Researcher: The target is a putative mannose-6-phosphate isomerase from metagenomes, possibly just one domain of it. Its sequence is: MEKIERRWGYEEILVNNEEYCCKILRIEKGKGCSYHYHPVKKETWIPWGGSIRVNIKGSEFILTEPYTLNPSTPHTFYGLTEGAILEISTHHDDNDLVRLKEDVYE

The starting binder is an antibody Fv, numbered sequentially along each chain: VH: QVQLKQSDAELVKPGASVKISCKASGYTSNDFNMHWVKQKPEQGLDWIGYIISSYGYVKYNEKFKDKVTLTADKSSSTASMHLNSLTSEDSAVYFCKRDDEDGEYWGQGTTLTVSS VL: DILMTQSHKFMSTSVGDRVSITCKASQDIGDYLAWYQQKPGRSPKVLIYSASTRHTGVPDRFTGSGSGTDFTLTISNVQSEDLTDYFCQQVLDYLPTFGVGTKLELK

How does it sit on the target?

Modeller: Its position is uncertain, so I can't assign it any dependable contacts. Every structure and outcome I describe is an unverified prediction, computed rather than measured.

Researcher: In your view, is the heavy-chain I52M variant a gain or a loss for binding?

Modeller: Seemingly a loss, by the prediction. In CDR-H2, branched isoleucine gives way to the longer, more flexible methionine. Neither design docks convincingly, so contacts can't explain the drop.

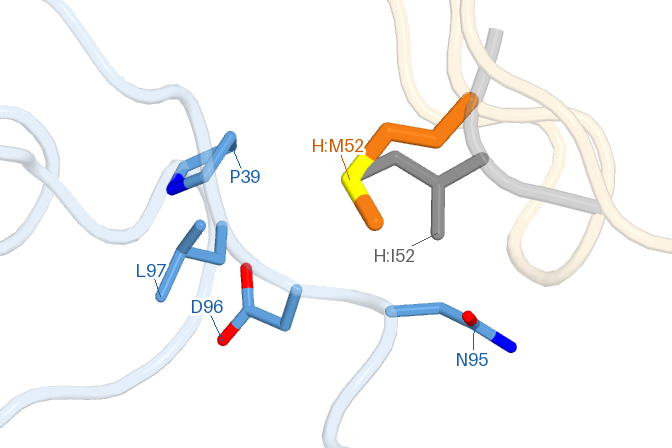
Heavy-chain I52M, with the old side chain in gray, the new one in orange, and target Pro39, Asn95, Asp96 and Leu97 in blue. Only one of the repeated predictions is pictured each time, with dashes for its possible hydrogen bonds; the discussion ignores those that don't recur across predictions.

Researcher: What's the binding outcome of heavy-chain I52R/D100Q with light-chain D93Y?

Modeller: A predicted reduction. This adds a positive charge to CDR-H2 and removes negative ones from CDR-H3 and CDR-L3. The placement stays uncertain, and no substitution can be blamed individually.

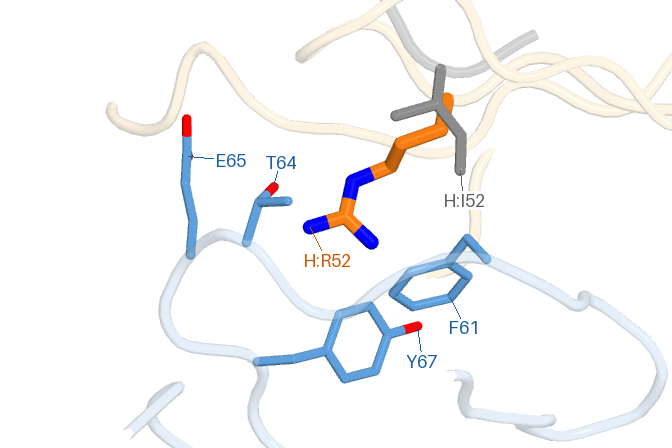
Heavy-chain I52R with target Phe61, Thr64, Glu65 and Tyr67, the old binder laid onto the new pose.

Researcher: Is the heavy-chain G103E variant worse at binding than the running best?

Modeller: Yes, it's predicted to be worse. Glutamate brings a charge to CDR-H3 and allows fewer backbone conformations than glycine. Without a dependable complex, I can't tell whether either matters.

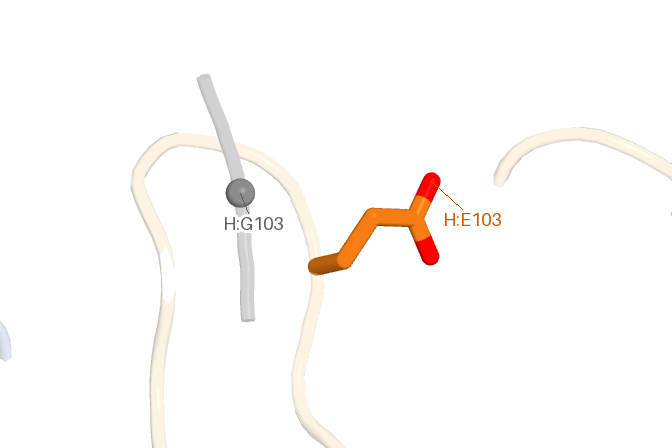
Heavy-chain G103E, with no target residue near enough to draw.

Researcher: Does heavy-chain D31E with light-chain Y32P/Y49H compromise recognition of the target?

Modeller: Yes, modelled recognition is compromised. An acidic side chain lengthens in CDR-H1, and the light chain loses tyrosines from CDR-L1 and the framework. No clear binding mode emerges to separate their effects.

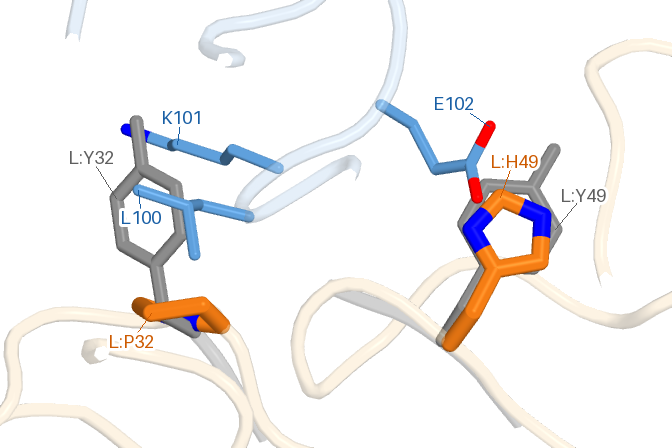
Light-chain Y32P/Y49H with target Leu100, Lys101 and Glu102, the old binder laid onto the new pose.

Researcher: Is light-chain Y32D a gain or a loss?

Modeller: The prediction points to a loss. This CDR-L1 position trades a broad aromatic ring for a short, charged side chain. The ring may be useful, though the docking is too unsure to show how.

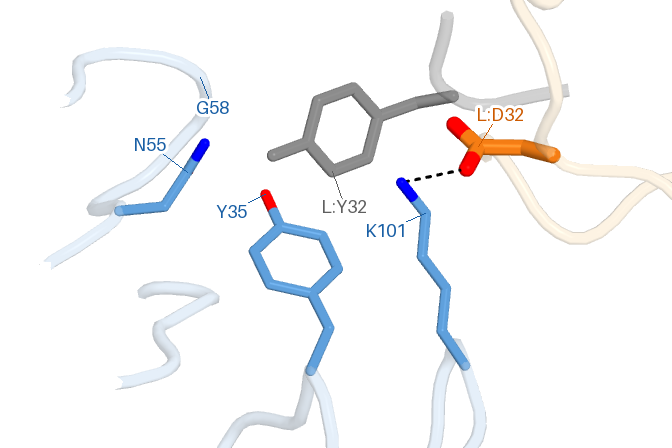
Light-chain Y32D with target Tyr35, Asn55, Gly58 and Lys101.

Researcher: What happens to binding with light-chain Y32V/Y49E/L92M?

Modeller: It's expected to weaken. CDR-L1 gets a small hydrophobic residue, the framework an acidic one, and CDR-L3 a more flexible one. Tyr32 is replaced again, but the other substitutions could also be responsible, and the geometry remains unresolved.

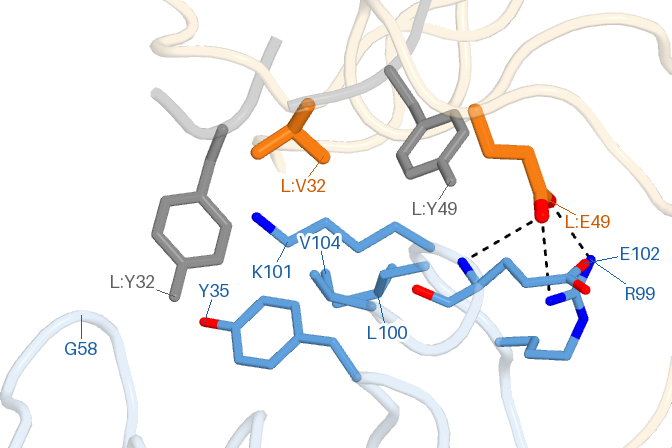
Light-chain Y32V/Y49E with target Tyr35, Gly58, Arg99, Leu100, Lys101, Glu102 and Val104.

Researcher: Does the heavy-chain F32H variant bind less well than the running best?

Modeller: Yes, according to the prediction. Histidine keeps a ring in this part of CDR-H1 but is smaller and more polar than phenylalanine. There are no trustworthy contacts to account for the result.

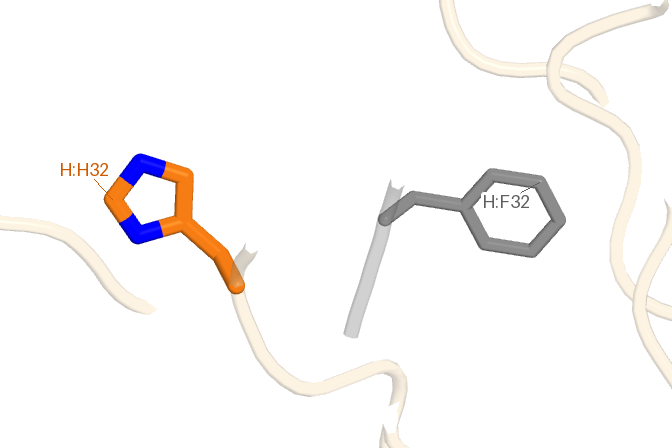
Heavy-chain F32H, the old binder laid onto the new pose, with no target residue within drawing range.

Researcher: Does light-chain Y32P on its own compromise recognition?

Modeller: Yes, predicted recognition suffers. Proline removes the aromatic ring and its hydroxyl and also constrains the CDR-L1 backbone. The pose is still unsettled, but since aspartate also does worse here, I suspect the loss of tyrosine matters.

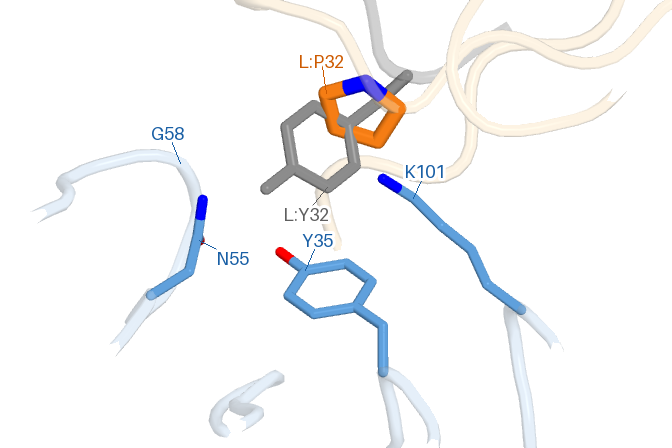
Light-chain Y32P with target Tyr35, Asn55, Gly58 and Lys101.

Researcher: Would you call heavy-chain I52L a gain or a loss for binding?

Modeller: A predicted loss. Leucine matches isoleucine in size and is similarly hydrophobic, but it branches farther from the backbone. Taken with methionine, that suggests shape matters at this CDR-H2 position, although no reliable pose confirms it.

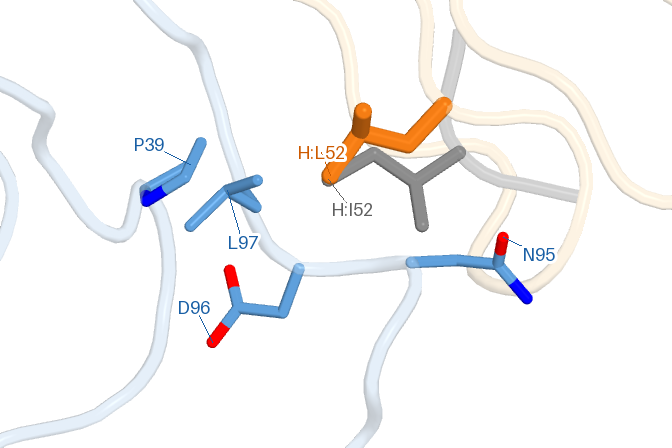
Heavy-chain I52L with target Pro39, Asn95, Asp96 and Leu97.

Researcher: What's the binding outcome of heavy-chain Y55D with light-chain Y32H/L92W?

Modeller: A computed reduction. CDR-H2 gains a negative charge, CDR-L1 a smaller ring and CDR-L3 a bulky one. The antibody still finds no definite position, so the cause is open.

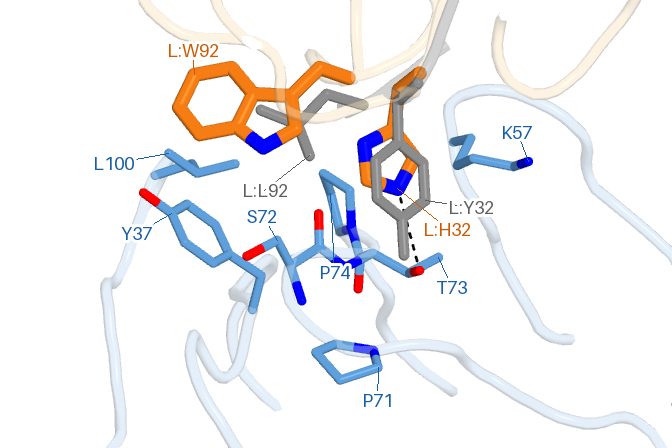
Light-chain Y32H/L92W with target Tyr37, Lys57, Pro71, Ser72, Thr73, Pro74 and Leu100, the old binder laid onto the new pose.

Researcher: Is the heavy-chain Y55L variant worse at binding than the running best?

Modeller: No, it's predicted to be better, and it becomes the running best. The complex now has a credible pose, with Leu55 in CDR-H2 resting against target Val40, Asp93 and Asp96, all in loops.

I can't say what the tyrosine touched before. Leucine may simply fit here more easily, offering a compact nonpolar surface without adding charge beside the target's aspartates.

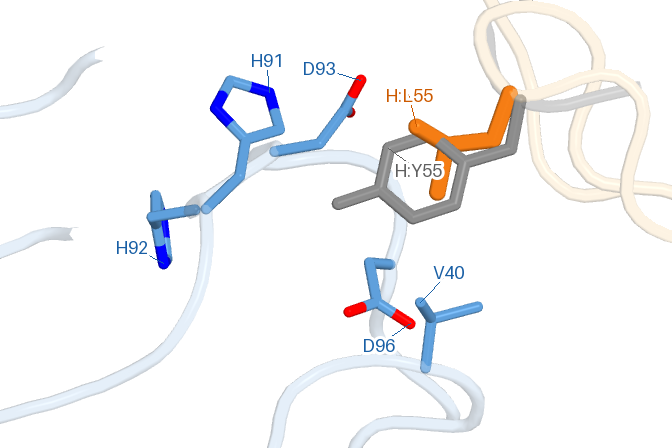
Heavy-chain Y55L with target Val40, His91, His92, Asp93 and Asp96.

Researcher: Does adding light-chain Y94E compromise recognition of the target?

Modeller: No, modelled recognition improves, so the running best now carries both substitutions. In CDR-L3, Tyr94 lay against target Tyr37 and hydrogen-bonded to it through its own backbone. Glu94 loses that bond but still touches the ring, and it forms a salt bridge with target Lys57.

The likely benefit is that glutamate does two jobs: its methylene groups provide packing, while its carboxylate reaches a complementary charge.

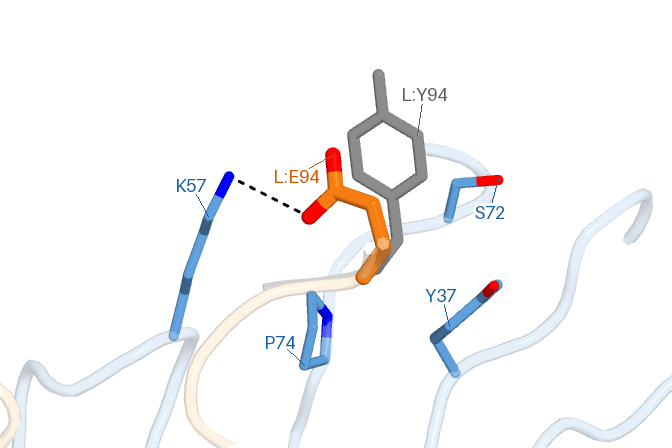
Light-chain Y94E with target Tyr37, Lys57, Ser72 and Pro74.

Researcher: Is light-chain Y32E a gain or a loss, in your view?

Modeller: Seemingly a loss in predicted binding, so the tyrosine stays. In the running best, this CDR-L1 residue nestles against target Tyr35, Asn55 and Lys101 and hydrogen-bonds to Asn55. Glutamate exchanges all that for a salt bridge with Lys101.

Other contacts shift too. Heavy-chain Leu55 regains a contact with target Val40 that had lapsed, but heavy-chain Asp31 loses its hydrogen bond to target Asn95. Light-chain Leu92 loses its backbone bond to target Tyr35, and light-chain Glu94 its bridge to target Lys57. I infer that the tyrosine helps seat the whole antibody, which would fit the poorer results with aspartate and proline.

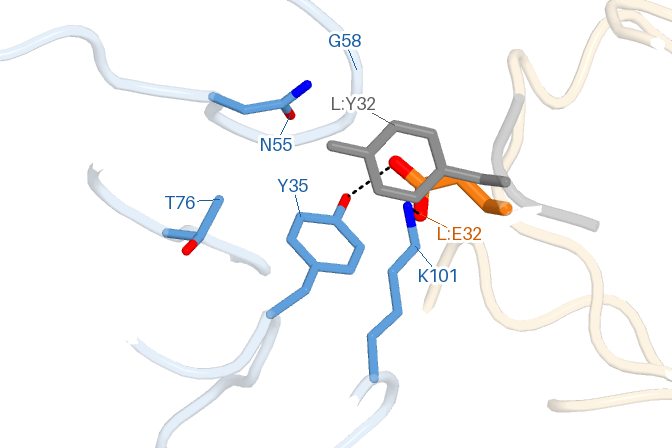
Light-chain Y32E with target Tyr35, Asn55, Gly58, Thr76 and Lys101.

Researcher: What's the binding outcome of heavy-chain N33Q/Y57L/K59R?

Modeller: A large predicted improvement, and all three join the running best. In CDR-H1, Asn33 hydrogen-bonded to the backbone of target Asn95 and Leu97, whereas Gln33 keeps only the Leu97 bond. In CDR-H2, Leu57 covers target Pro39 and Val40 as the tyrosine did. Lys59 had no lasting contact, but Arg59 hydrogen-bonds to the backbone of target Pro39.

Elsewhere, light-chain Leu92 comes to rest on target Lys57. Heavy-chain Asp31 gives up its hydrogen bond to target Asn95, and heavy-chain Ile52 its contact with target Pro39.

Researcher: Can you tell which substitution is responsible?

Modeller: No, because none appears alone. Arginine's guanidinium group suits a backbone carbonyl, and leucine suits the nonpolar proline and valine, so together they may grip that loop better. With contacts lost as well as gained, that only partly explains so large a change.

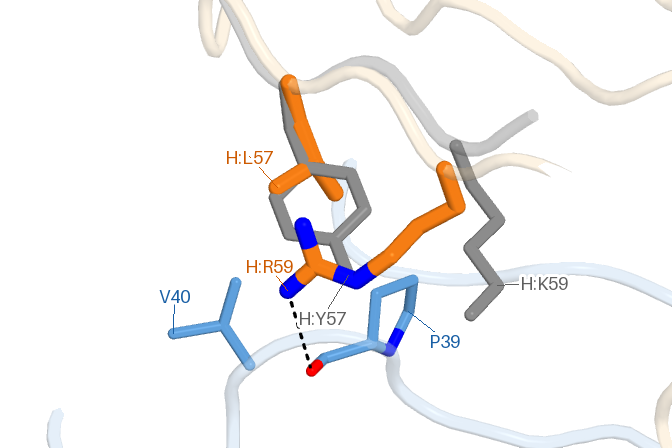
Heavy-chain Y57L/K59R with target Pro39 and Val40.

Researcher: Is the heavy-chain G103I variant worse at binding than the running best?

Modeller: No, they're predicted to be comparable, and the glycine is kept. Neither residue makes a persistent contact with the target from this CDR-H3 position, so the extra hydrophobic surface apparently adds nothing to the interface. Glutamate did worse here in the starting design, so I wouldn't assume every side chain is tolerated.

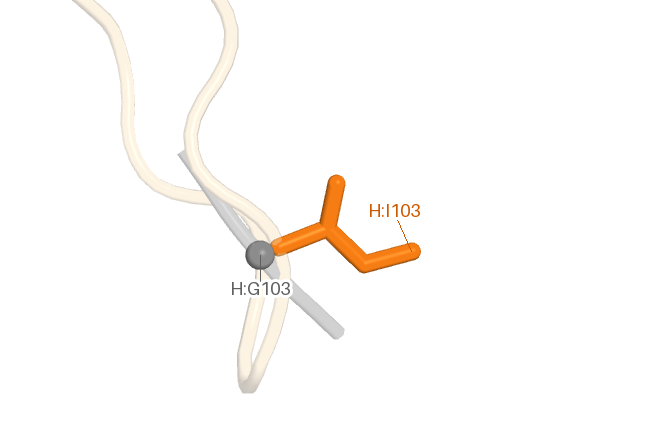
Heavy-chain G103I, with no target residue close enough to show.

Researcher: Does heavy-chain D31L/E101P with light-chain D93E compromise recognition?

Modeller: Yes, it's predicted to, and none of these is carried forward. The original residues only graze the target: heavy-chain Asp31 at Asn95, heavy-chain Glu101 at Arg99 and Glu102, and light-chain Asp93 at Lys57, Pro74 and Leu100. Their replacements, in CDR-H1, CDR-H3 and CDR-L3, sit more firmly against target Asn95, Arg99 and Lys57 respectively.

However, heavy-chain Tyr50 loses its hydrogen bond to target Tyr37, and light-chain Glu94 loses its salt bridge to target Lys57. The added packing may cost more in polar contacts than it returns, though I can't pin that on one substitution.

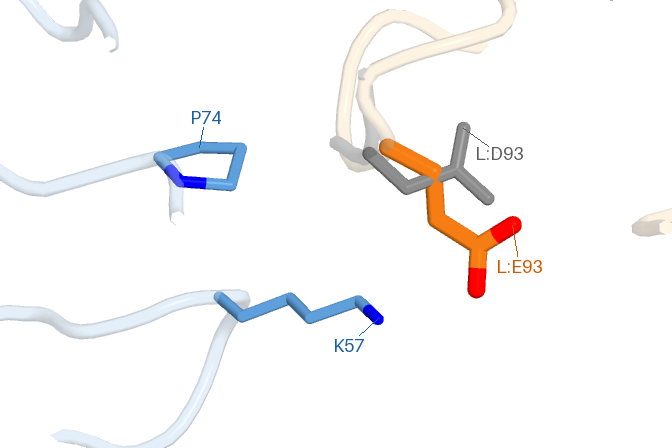
Light-chain D93E with target Lys57 and Pro74.

Researcher: Which design is best overall?

Modeller: The one with heavy-chain N33Q/Y55L/Y57L/K59R and light-chain Y94E. It has a confidently modelled interface and is predicted to bind far better than the starting design. Its sequence is: VH: QVQLKQSDAELVKPGASVKISCKASGYTSNDFQMHWVKQKPEQGLDWIGYIISSLGLVRYNEKFKDKVTLTADKSSSTASMHLNSLTSEDSAVYFCKRDDEDGEYWGQGTTLTVSS VL: DILMTQSHKFMSTSVGDRVSITCKASQDIGDYLAWYQQKPGRSPKVLIYSASTRHTGVPDRFTGSGSGTDFTLTISNVQSEDLTDYFCQQVLDELPTFGVGTKLELK

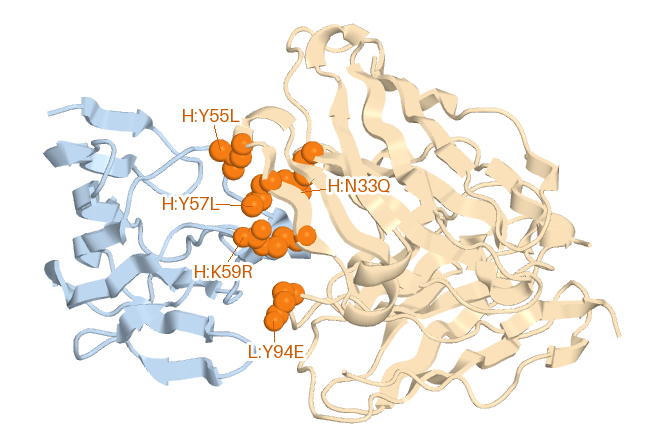
The whole final complex, with the target in pale blue, the binder in pale orange, and side chains that differ from the start as orange spheres.

Researcher: So what does this target want from a binder?

Modeller: On the heavy-chain side, the predictions favor aliphatic packing supported by hydrogen bonds. Leu57 covers target Pro39 and Val40, Leu55 meets target Asp93 and Asp96, and Ile52 rests on target Asn95. Around them, Gln33 and Arg59 donate bonds to the target backbone at Leu97 and Pro39, and Ser54 bonds to target Asn95. Heavy-chain Tyr50 uses its ring against target Pro39 and Val98 while hydrogen-bonding to target Tyr37.

On the light-chain side, they favor acidic partners for the target's lysines: Glu94 for Lys57 and Asp31 for Lys101, with light-chain Ser50 also bonding to Lys101. Light-chain position 32 does best as tyrosine, which packs against target Tyr35 and Lys101 and bonds to target Asn55. Light-chain Val91 and Leu92 supply nonpolar contact with target Leu100 and Lys57, and the Leu92 backbone bonds to target Tyr35. Several of these positions are never varied, so their support comes from the modelled structure alone.

The predictions argue against replacing light-chain Tyr32, even to gain a salt bridge, and against exchanging heavy-chain Ile52 for methionine or leucine, at least in the starting design. They show no benefit from bulk at heavy-chain position 103, and they disfavor extra packing that comes at the cost of the polar contacts to target Tyr37 and Lys57.